# Interface mutations in a minibinder against a bacterial mRNA interferase

The target was a bacterial mRNA interferase: MRRGDLYLADLDPARPSEADKRRPVVIVSSDAMNRTVDRLGAGAVTVVPVTSNVTRIYDFQVLLPAEQTGLTQDSKAQAEQIRTISFSRLSAAPIGVVPPELMRRLDDALRLHLALT

The starting binder was: DSWTDHDDDAYERFLEAMAEYKARNGRVTDRFDPADYGVSPADAARIVRHFGADQIRRIAAEV

Here is the predicted structure of the unmutated complex.
């Protein structure tokens, strides 16, 4: 598990066993933290949810083209919905990867939302 | 509190409503009413509860 990987995640803690309710997420926690979580098989990860609703892309969001990420359809990362979840809520395998240029745009979207320089 | 596909769709309509209001009025103010843009009061309440009022104000400034 690395920063920029795409996973399916259960974002509804009240209904963890419903596979149809899983959403794509981008891993945004540091790789130092991600290595520790991988080694322990447990812990928290920080993610940005992904939606296929691409009608409009705000400055705090990033377009994720299917052809560049391995997603089944064009999507967007919603940096304003950043959250921390249990590692156990991730799918066993990644479903794609966000390339470095799109990760730089996601970093900018996070800086905007979090008021960081 | 759970966040469904319905809630995600309602959230995107809420963003569009704020963006339209801001385009017309310069900024999102206390006079903004999501119901004028077809966002139900129940959906608007769930969105504000999910993010918190401060975070919604921040998002409103960024639309």
């Amino acid at each position: 598990m690395r920063r920029g990987d795409l996973y399916l995640a259960d974002l509804d803690p009240a209904r963890p066993s419903e596979a149809d309710k899983r959403r794509p997420v981008v891993i945004v926690s540091s790789d130092a933290m991600n290595r520790t979580v991988d080694r322990l098989g447990a812990g928290a990860v920080t993610v940005v949810p992904v939606t296929s609703n691409v009608t409009r892309i705000y400055d705090f969001q990033v377009l994720l083209p299917a052809e560049q990420t391995g997603l089944t359809q064009d999507s967007k990362a919603q940096a304003e919905q950043i959250r921390t979840i249990s590692f156990s809520r991730l799918s066993a395998a990644p479903i794609g990867v966000v390339p470095p240029e799109l990760m730089r745009r996601l970093d900018d979207a996070l800086r905007l939302h979090l008021a960081l320089t | 509190d759970s966040w469904t596909d319905h809630d995600d769709d309602a959230y995107e309509r809420f963003l569009e409503a704020m963006a339209e209001y801001k385009a017309r009025n310069g900024r999102v103010t206390d006079r903004f009413d999501p119901a004028d843009y077809g966002v139900s009061p129940a959906d608007a309440a769930r969105i504000v509860r999910h993010f918190g009022a401060d975070q919604i104000r921040r998002i409103a400034a960024e639309v």

All structures and outcomes were computed, so each comparison rested on a prediction rather than an assay.

## A19G+F51V+Q55L

The binder was modified through A19G+F51V+Q55L, and its predicted affinity held about steady. Val51 lost the contact Phe51 had made with target Gln81, Leu55 gave up hydrogen bonds to target His113 and the Glu80 backbone, and Gly19 lost only glancing contacts. New contacts at the binder's N-terminus may have compensated. The starting sequence remained the working design, the best so far and the parent of each mutant until replaced.

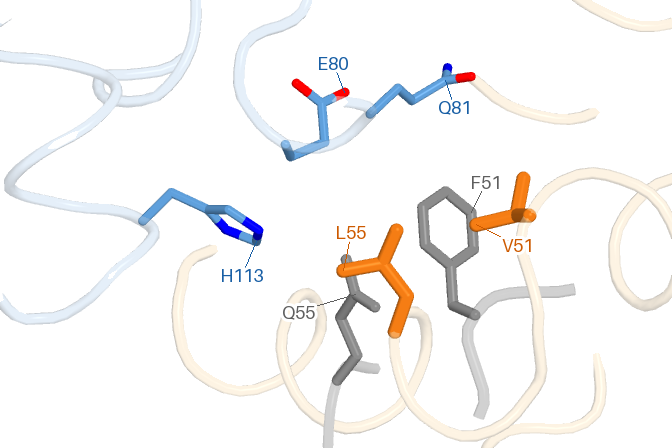
Q55L and F51V near target Glu80, Gln81 and His113, with old side chains in gray, new ones in orange and target residues in blue. Only one of the repeated predictions is pictured each time, with dashes for its possible hydrogen bonds; the text follows the consensus of the predictions, so the two can differ.

## Y11A+L15P

With Y11A+L15P, affinity was expected to decrease sharply. Binder Tyr11 had hydrogen-bonded to and packed against target Glu80, while Leu15 had rested on target Tyr58 and Phe60. The mutant could not be placed confidently. Alanine removed the ring and proline may have distorted the first helix, but their effects were not separated.

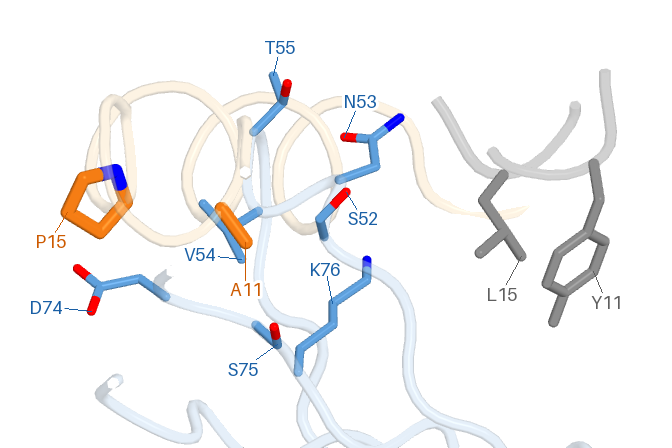
Y11A and L15P, overlaid on the earlier pose, with target Ser52 to Thr55 and Asp74 to Lys76.

## D8A+E12D+E62L

D8A+E12D+E62L was predicted, relative to the working design, to be detrimental to binding. Binder Asp8 and Glu12 had formed salt bridges with target Arg23 and Lys76, respectively, and Glu62 had lain against target Phe60 and Leu112. No reliable pose emerged, but removing one carboxylate and shortening the reach of the other plausibly weakened both bridges.

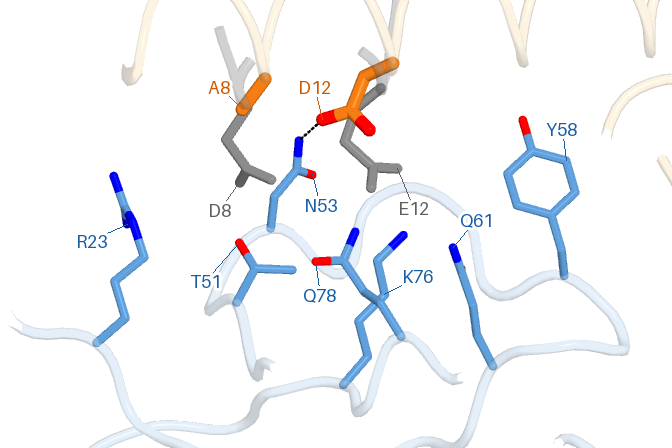
E12D and D8A with target residues including Arg23, Thr51, Lys76 and Gln78.

## Y11Q

In comparison to the working design, the binder carrying Y11Q showed a large loss of predicted affinity. Its placement was uncertain. Glutamine can still donate hydrogen bonds, so the loss suggested that the reach or flat surface of tyrosine mattered beside target Glu80.

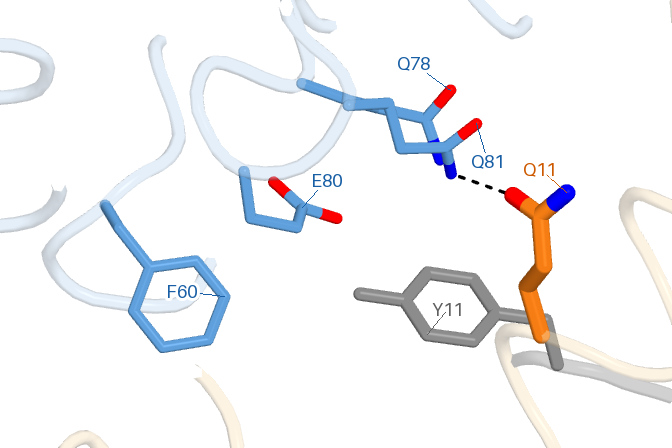
Y11Q beside target Phe60, Gln78, Glu80 and Gln81.

## L15S+V63N

For modelled binding, L15S+V63N was strongly detrimental. Binder Leu15 and Val63 had both covered target Tyr58 and Phe60. Small polar replacements probably suited these aromatic rings poorly, although no dependable complex was available to show it.

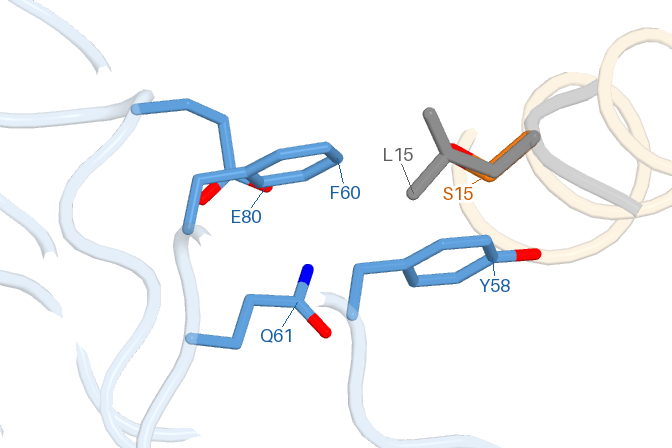
L15S, overlaid on the earlier pose, with target Tyr58, Phe60, Gln61 and Glu80.

## S2N

For the S2N mutant, predicted affinity stayed roughly level. Binder Ser2 had packed against target Asp12, whereas Asn2 only brushed Asp12, Ala14 and Arg15. This loop contact seemed to contribute little, and the mutation was not kept.

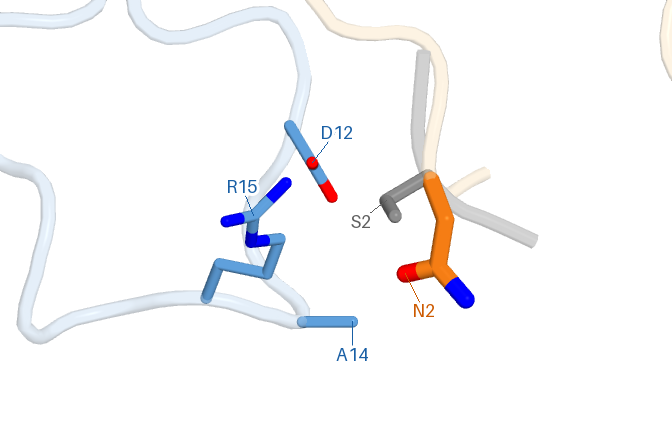
S2N near target Asp12, Ala14 and Arg15.

## L15E+I59L

When the binder was modified through L15E+I59L, its computed affinity fell steeply. The pose was unresolved. Glu15 would have brought a charge against target Tyr58 and Phe60, a likely cost, though reshaping binder Ile59, which had contacted target Phe60 and Glu80, could also have contributed.

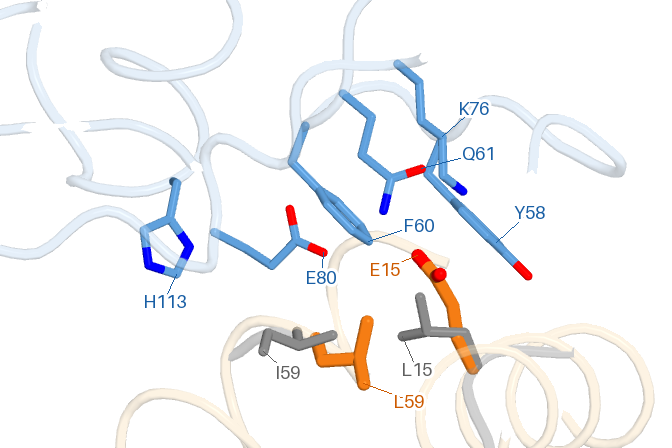
L15E and I59L, overlaid on the earlier pose, with target residues including Tyr58, Phe60 and Glu80.

## Y11A

With Y11A alone, affinity was expected to drop sharply. No confident placement was found. Losing the phenol group that had met target Glu80 thus appeared sufficient for a large loss, even without the earlier proline at binder position 15.

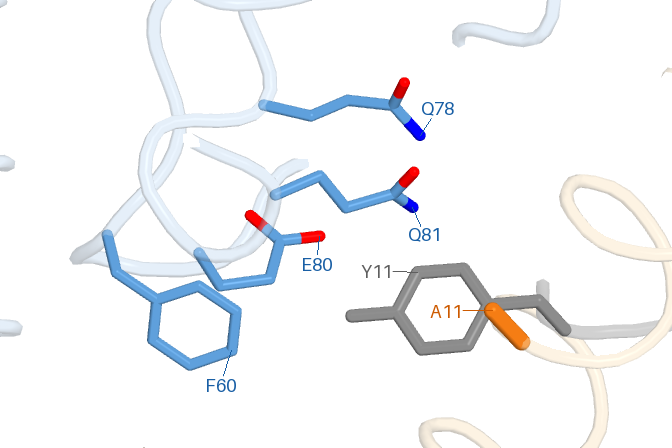
Y11A beside target Phe60, Gln78, Glu80 and Gln81.

## E12V+A19D+F51Q

E12V+A19D+F51Q was predicted to be highly detrimental relative to the working design. Valine could reproduce neither the salt bridge from binder Glu12 to target Lys76 nor its hydrogen bond to Gln78. The other mutations put a charge near target Tyr58 and removed a ring from beside Gln81. Without a trustworthy pose or single mutants, the loss could not be apportioned.

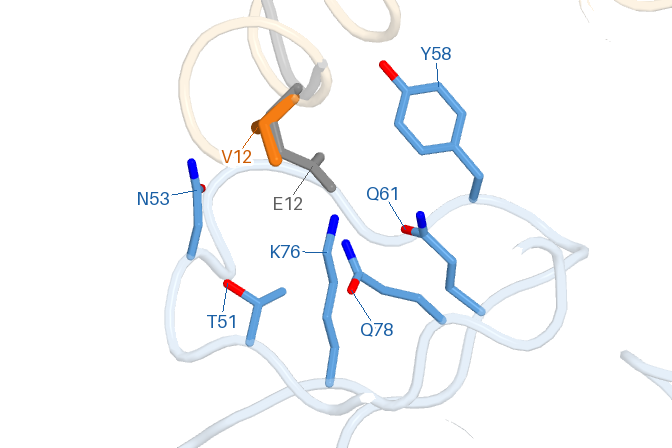
E12V, overlaid on the earlier pose, with target residues including Asn53, Lys76 and Gln78.

## L15Y+F51V

Compared with the working design, the binder carrying L15Y+F51V showed a large loss of modelled affinity. Its binding position was uncertain. Because F51V had been tolerated in the first mutant, suspicion fell on Tyr15, perhaps too bulky for the space beside target Tyr58 and Phe60.

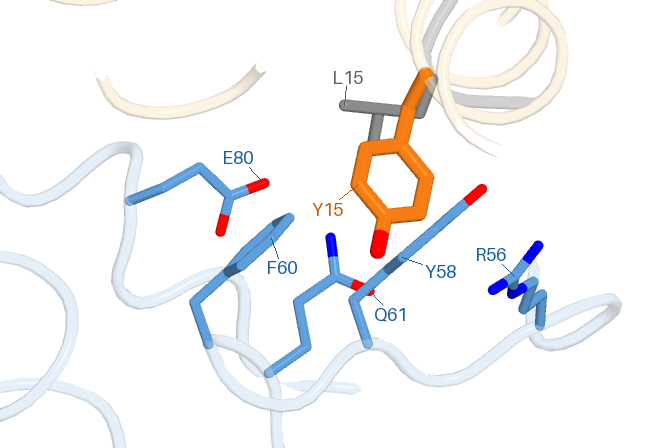
L15Y, overlaid on the earlier pose, with target residues including Tyr58 and Phe60.

## F51L

For predicted binding, F51L was beneficial. Leu51 preserved the packing against target Gln81, while binder Trp3 gained contact with target Arg23 and binder His50 a hydrogen bond to target Arg83. The smaller hydrophobic side chain may have let the binder settle more favorably. This mutant became the working design.

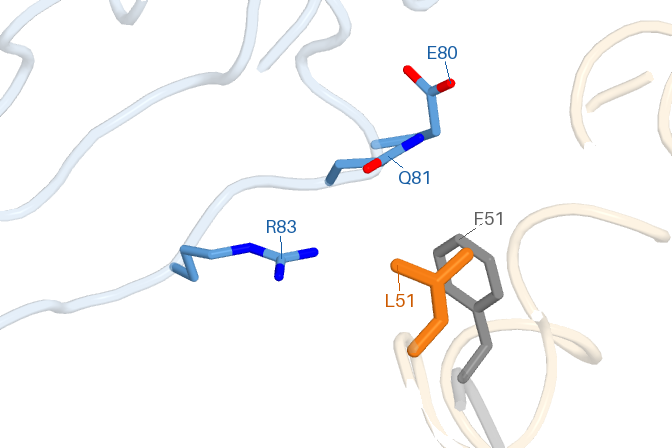
F51L near target Glu80, Gln81 and Arg83.

## D9H+E12Q

For the D9H+E12Q mutant, computed affinity fell relative to the new working design. His9 lost the hydrogen bond Asp9 had made to target Asn53. Gln12 exchanged the salt bridge with target Lys76 for a hydrogen bond and no longer bonded to Gln78. This polar patch appeared to prefer acidic partners, though neither mutation was tested alone.

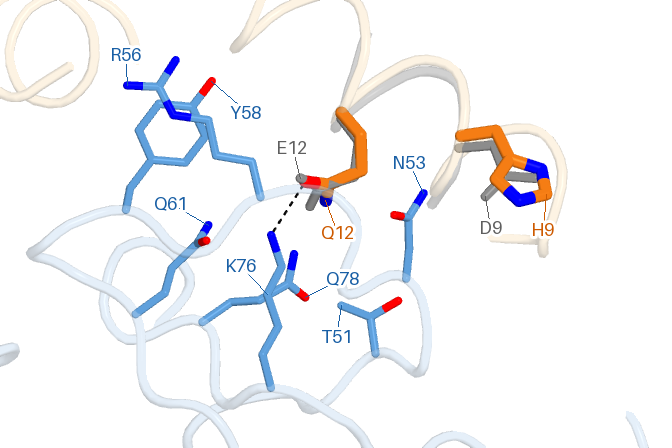
E12Q and D9H with target residues including Asn53, Lys76 and Gln78.

## Y11L

The binder was modified through Y11L, and its predicted affinity fell greatly. Tyr11 had packed against target Glu80 and Gln81 and hydrogen-bonded to Glu80. The mutant lacked a reliable pose, but hydrophobic bulk alone seemed no substitute for a ring bearing a hydroxyl.

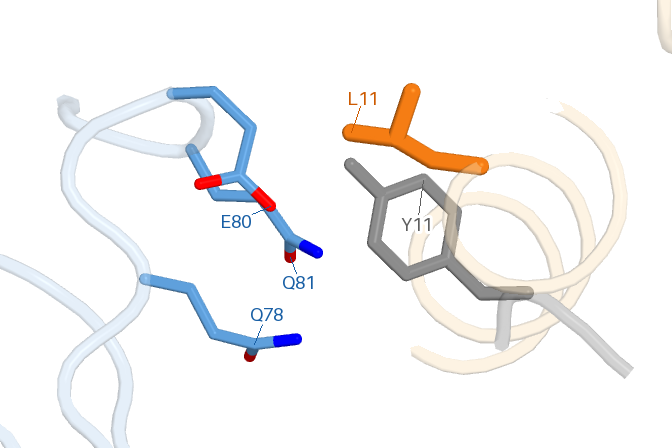
Y11L beside target Gln78, Glu80 and Gln81.

## Y11S+E62S

With Y11S+E62S, affinity was expected to decrease. Ser11 hydrogen-bonded to target Gln81 instead of Glu80, and Ser62 retained target Phe60 but lost His113. The binder shifted, and its Asp9 and Glu12 lost contacts with target Asn53. New contacts from binder Trp3 and Thr4 may have made this loss milder than those of the other Tyr11 mutants.

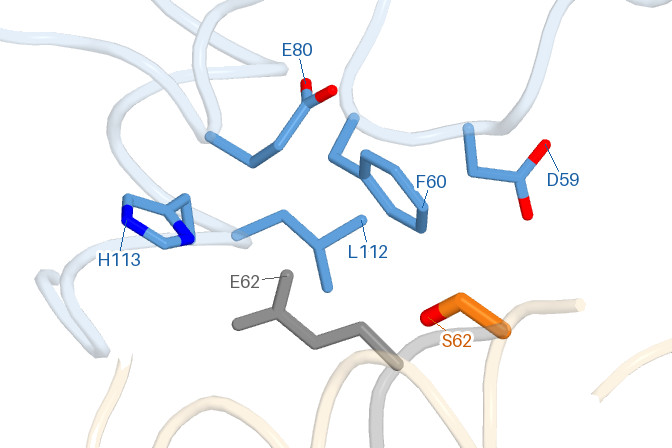
E62S with target residues including Phe60, Leu112 and His113.

## Q55G+R58A

Q55G+R58A was predicted to be detrimental relative to the working design. Gly55 lost the hydrogen bond to the target Glu80 backbone, while position 58 only grazed target His113 before and after. Binder Leu51 also lost its packing against target Gln81. Since the mutant containing Q55L had tolerated losing that hydrogen bond, loosening of the third helix by glycine was a plausible, unproven explanation.

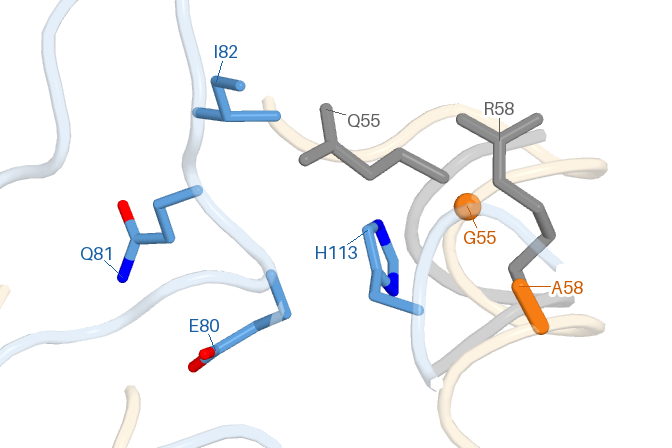
Q55G and R58A near target Glu80, Gln81, Ile82 and His113.

## E16D+E62S

In comparison to the working design, the binder carrying E16D+E62S showed a gain in predicted affinity. Asp16 kept the backbone hydrogen bond to target Tyr58 and added a side-chain bond to it, along with a salt bridge to target Arg56. Binder Ala19 also settled against Tyr58. Ser62 again kept target Phe60 and lost His113. The shorter acid may have fitted this target loop better, but the gain belonged to the pair, and both were carried forward.

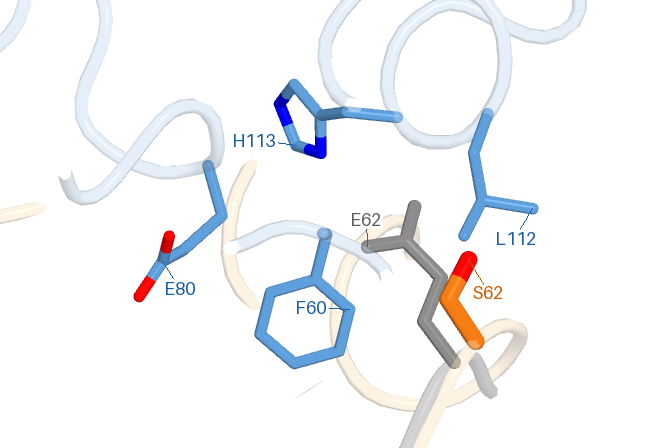
E62S near target Phe60, Glu80, Leu112 and His113.

## W3Y+H50R+S62N

For modelled binding, W3Y+H50R+S62N was beneficial. Whereas Trp3 had only skimmed target Arg23, Tyr3 lay against target Arg23, Pro24, Thr51, Ser52 and Gln73 and hydrogen-bonded to Ser75, suggesting a better fit for the smaller ring. Arg50 bonded to target Gln81, replacing the bond from His50 to target Arg83. Asn62 retained target Phe60 and reached Leu112, packing against it and bonding to its backbone. Their separate contributions were unknown, and all three were kept.

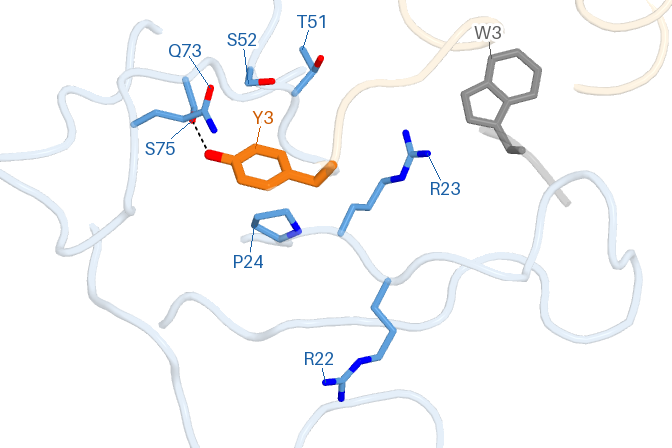
W3Y, with the old binder overlaid on the new pose, among target residues including Arg23, Pro24, Gln73 and Ser75.

## The final design and the target's preferences

The best design carried W3Y+E16D+H50R+F51L+E62N relative to the start, and was predicted to bind far better, with a confidently modelled interface.

Its sequence was: DSYTDHDDDAYERFLDAMAEYKARNGRVTDRFDPADYGVSPADAARIVRRLGADQIRRIAANV

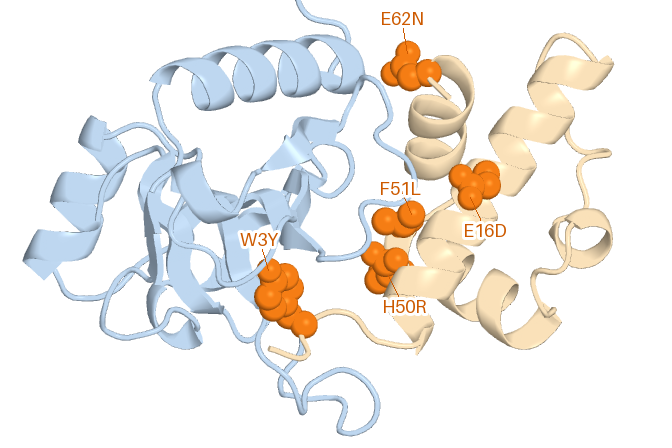
The final complex, with the target in pale blue, the binder in pale orange and side chains differing from the start as orange spheres.

The predictions favored a first helix presenting Tyr11 to target Glu80 and Gln81, and Leu15 to target Tyr58 and Phe60, with binder Ile59 and Val63 adding hydrophobic cover. They also favored acidic binder residues at positions 8, 9 and 12, facing target Arg23, Asn53 and Lys76, although that evidence came from combined mutations.

Around this core, leucine was preferred to phenylalanine at binder position 51. Tyr3, Asp16, Arg50 and Asn62, each offering the target a hydrogen bond, were favored as parts of combinations, while position 2 tolerated asparagine. The predictions argued most directly against replacing Tyr11. They also disfavored combinations that put proline or a polar, charged or larger aromatic residue at position 15, shortened or neutralized Glu12, or introduced glycine at position 55.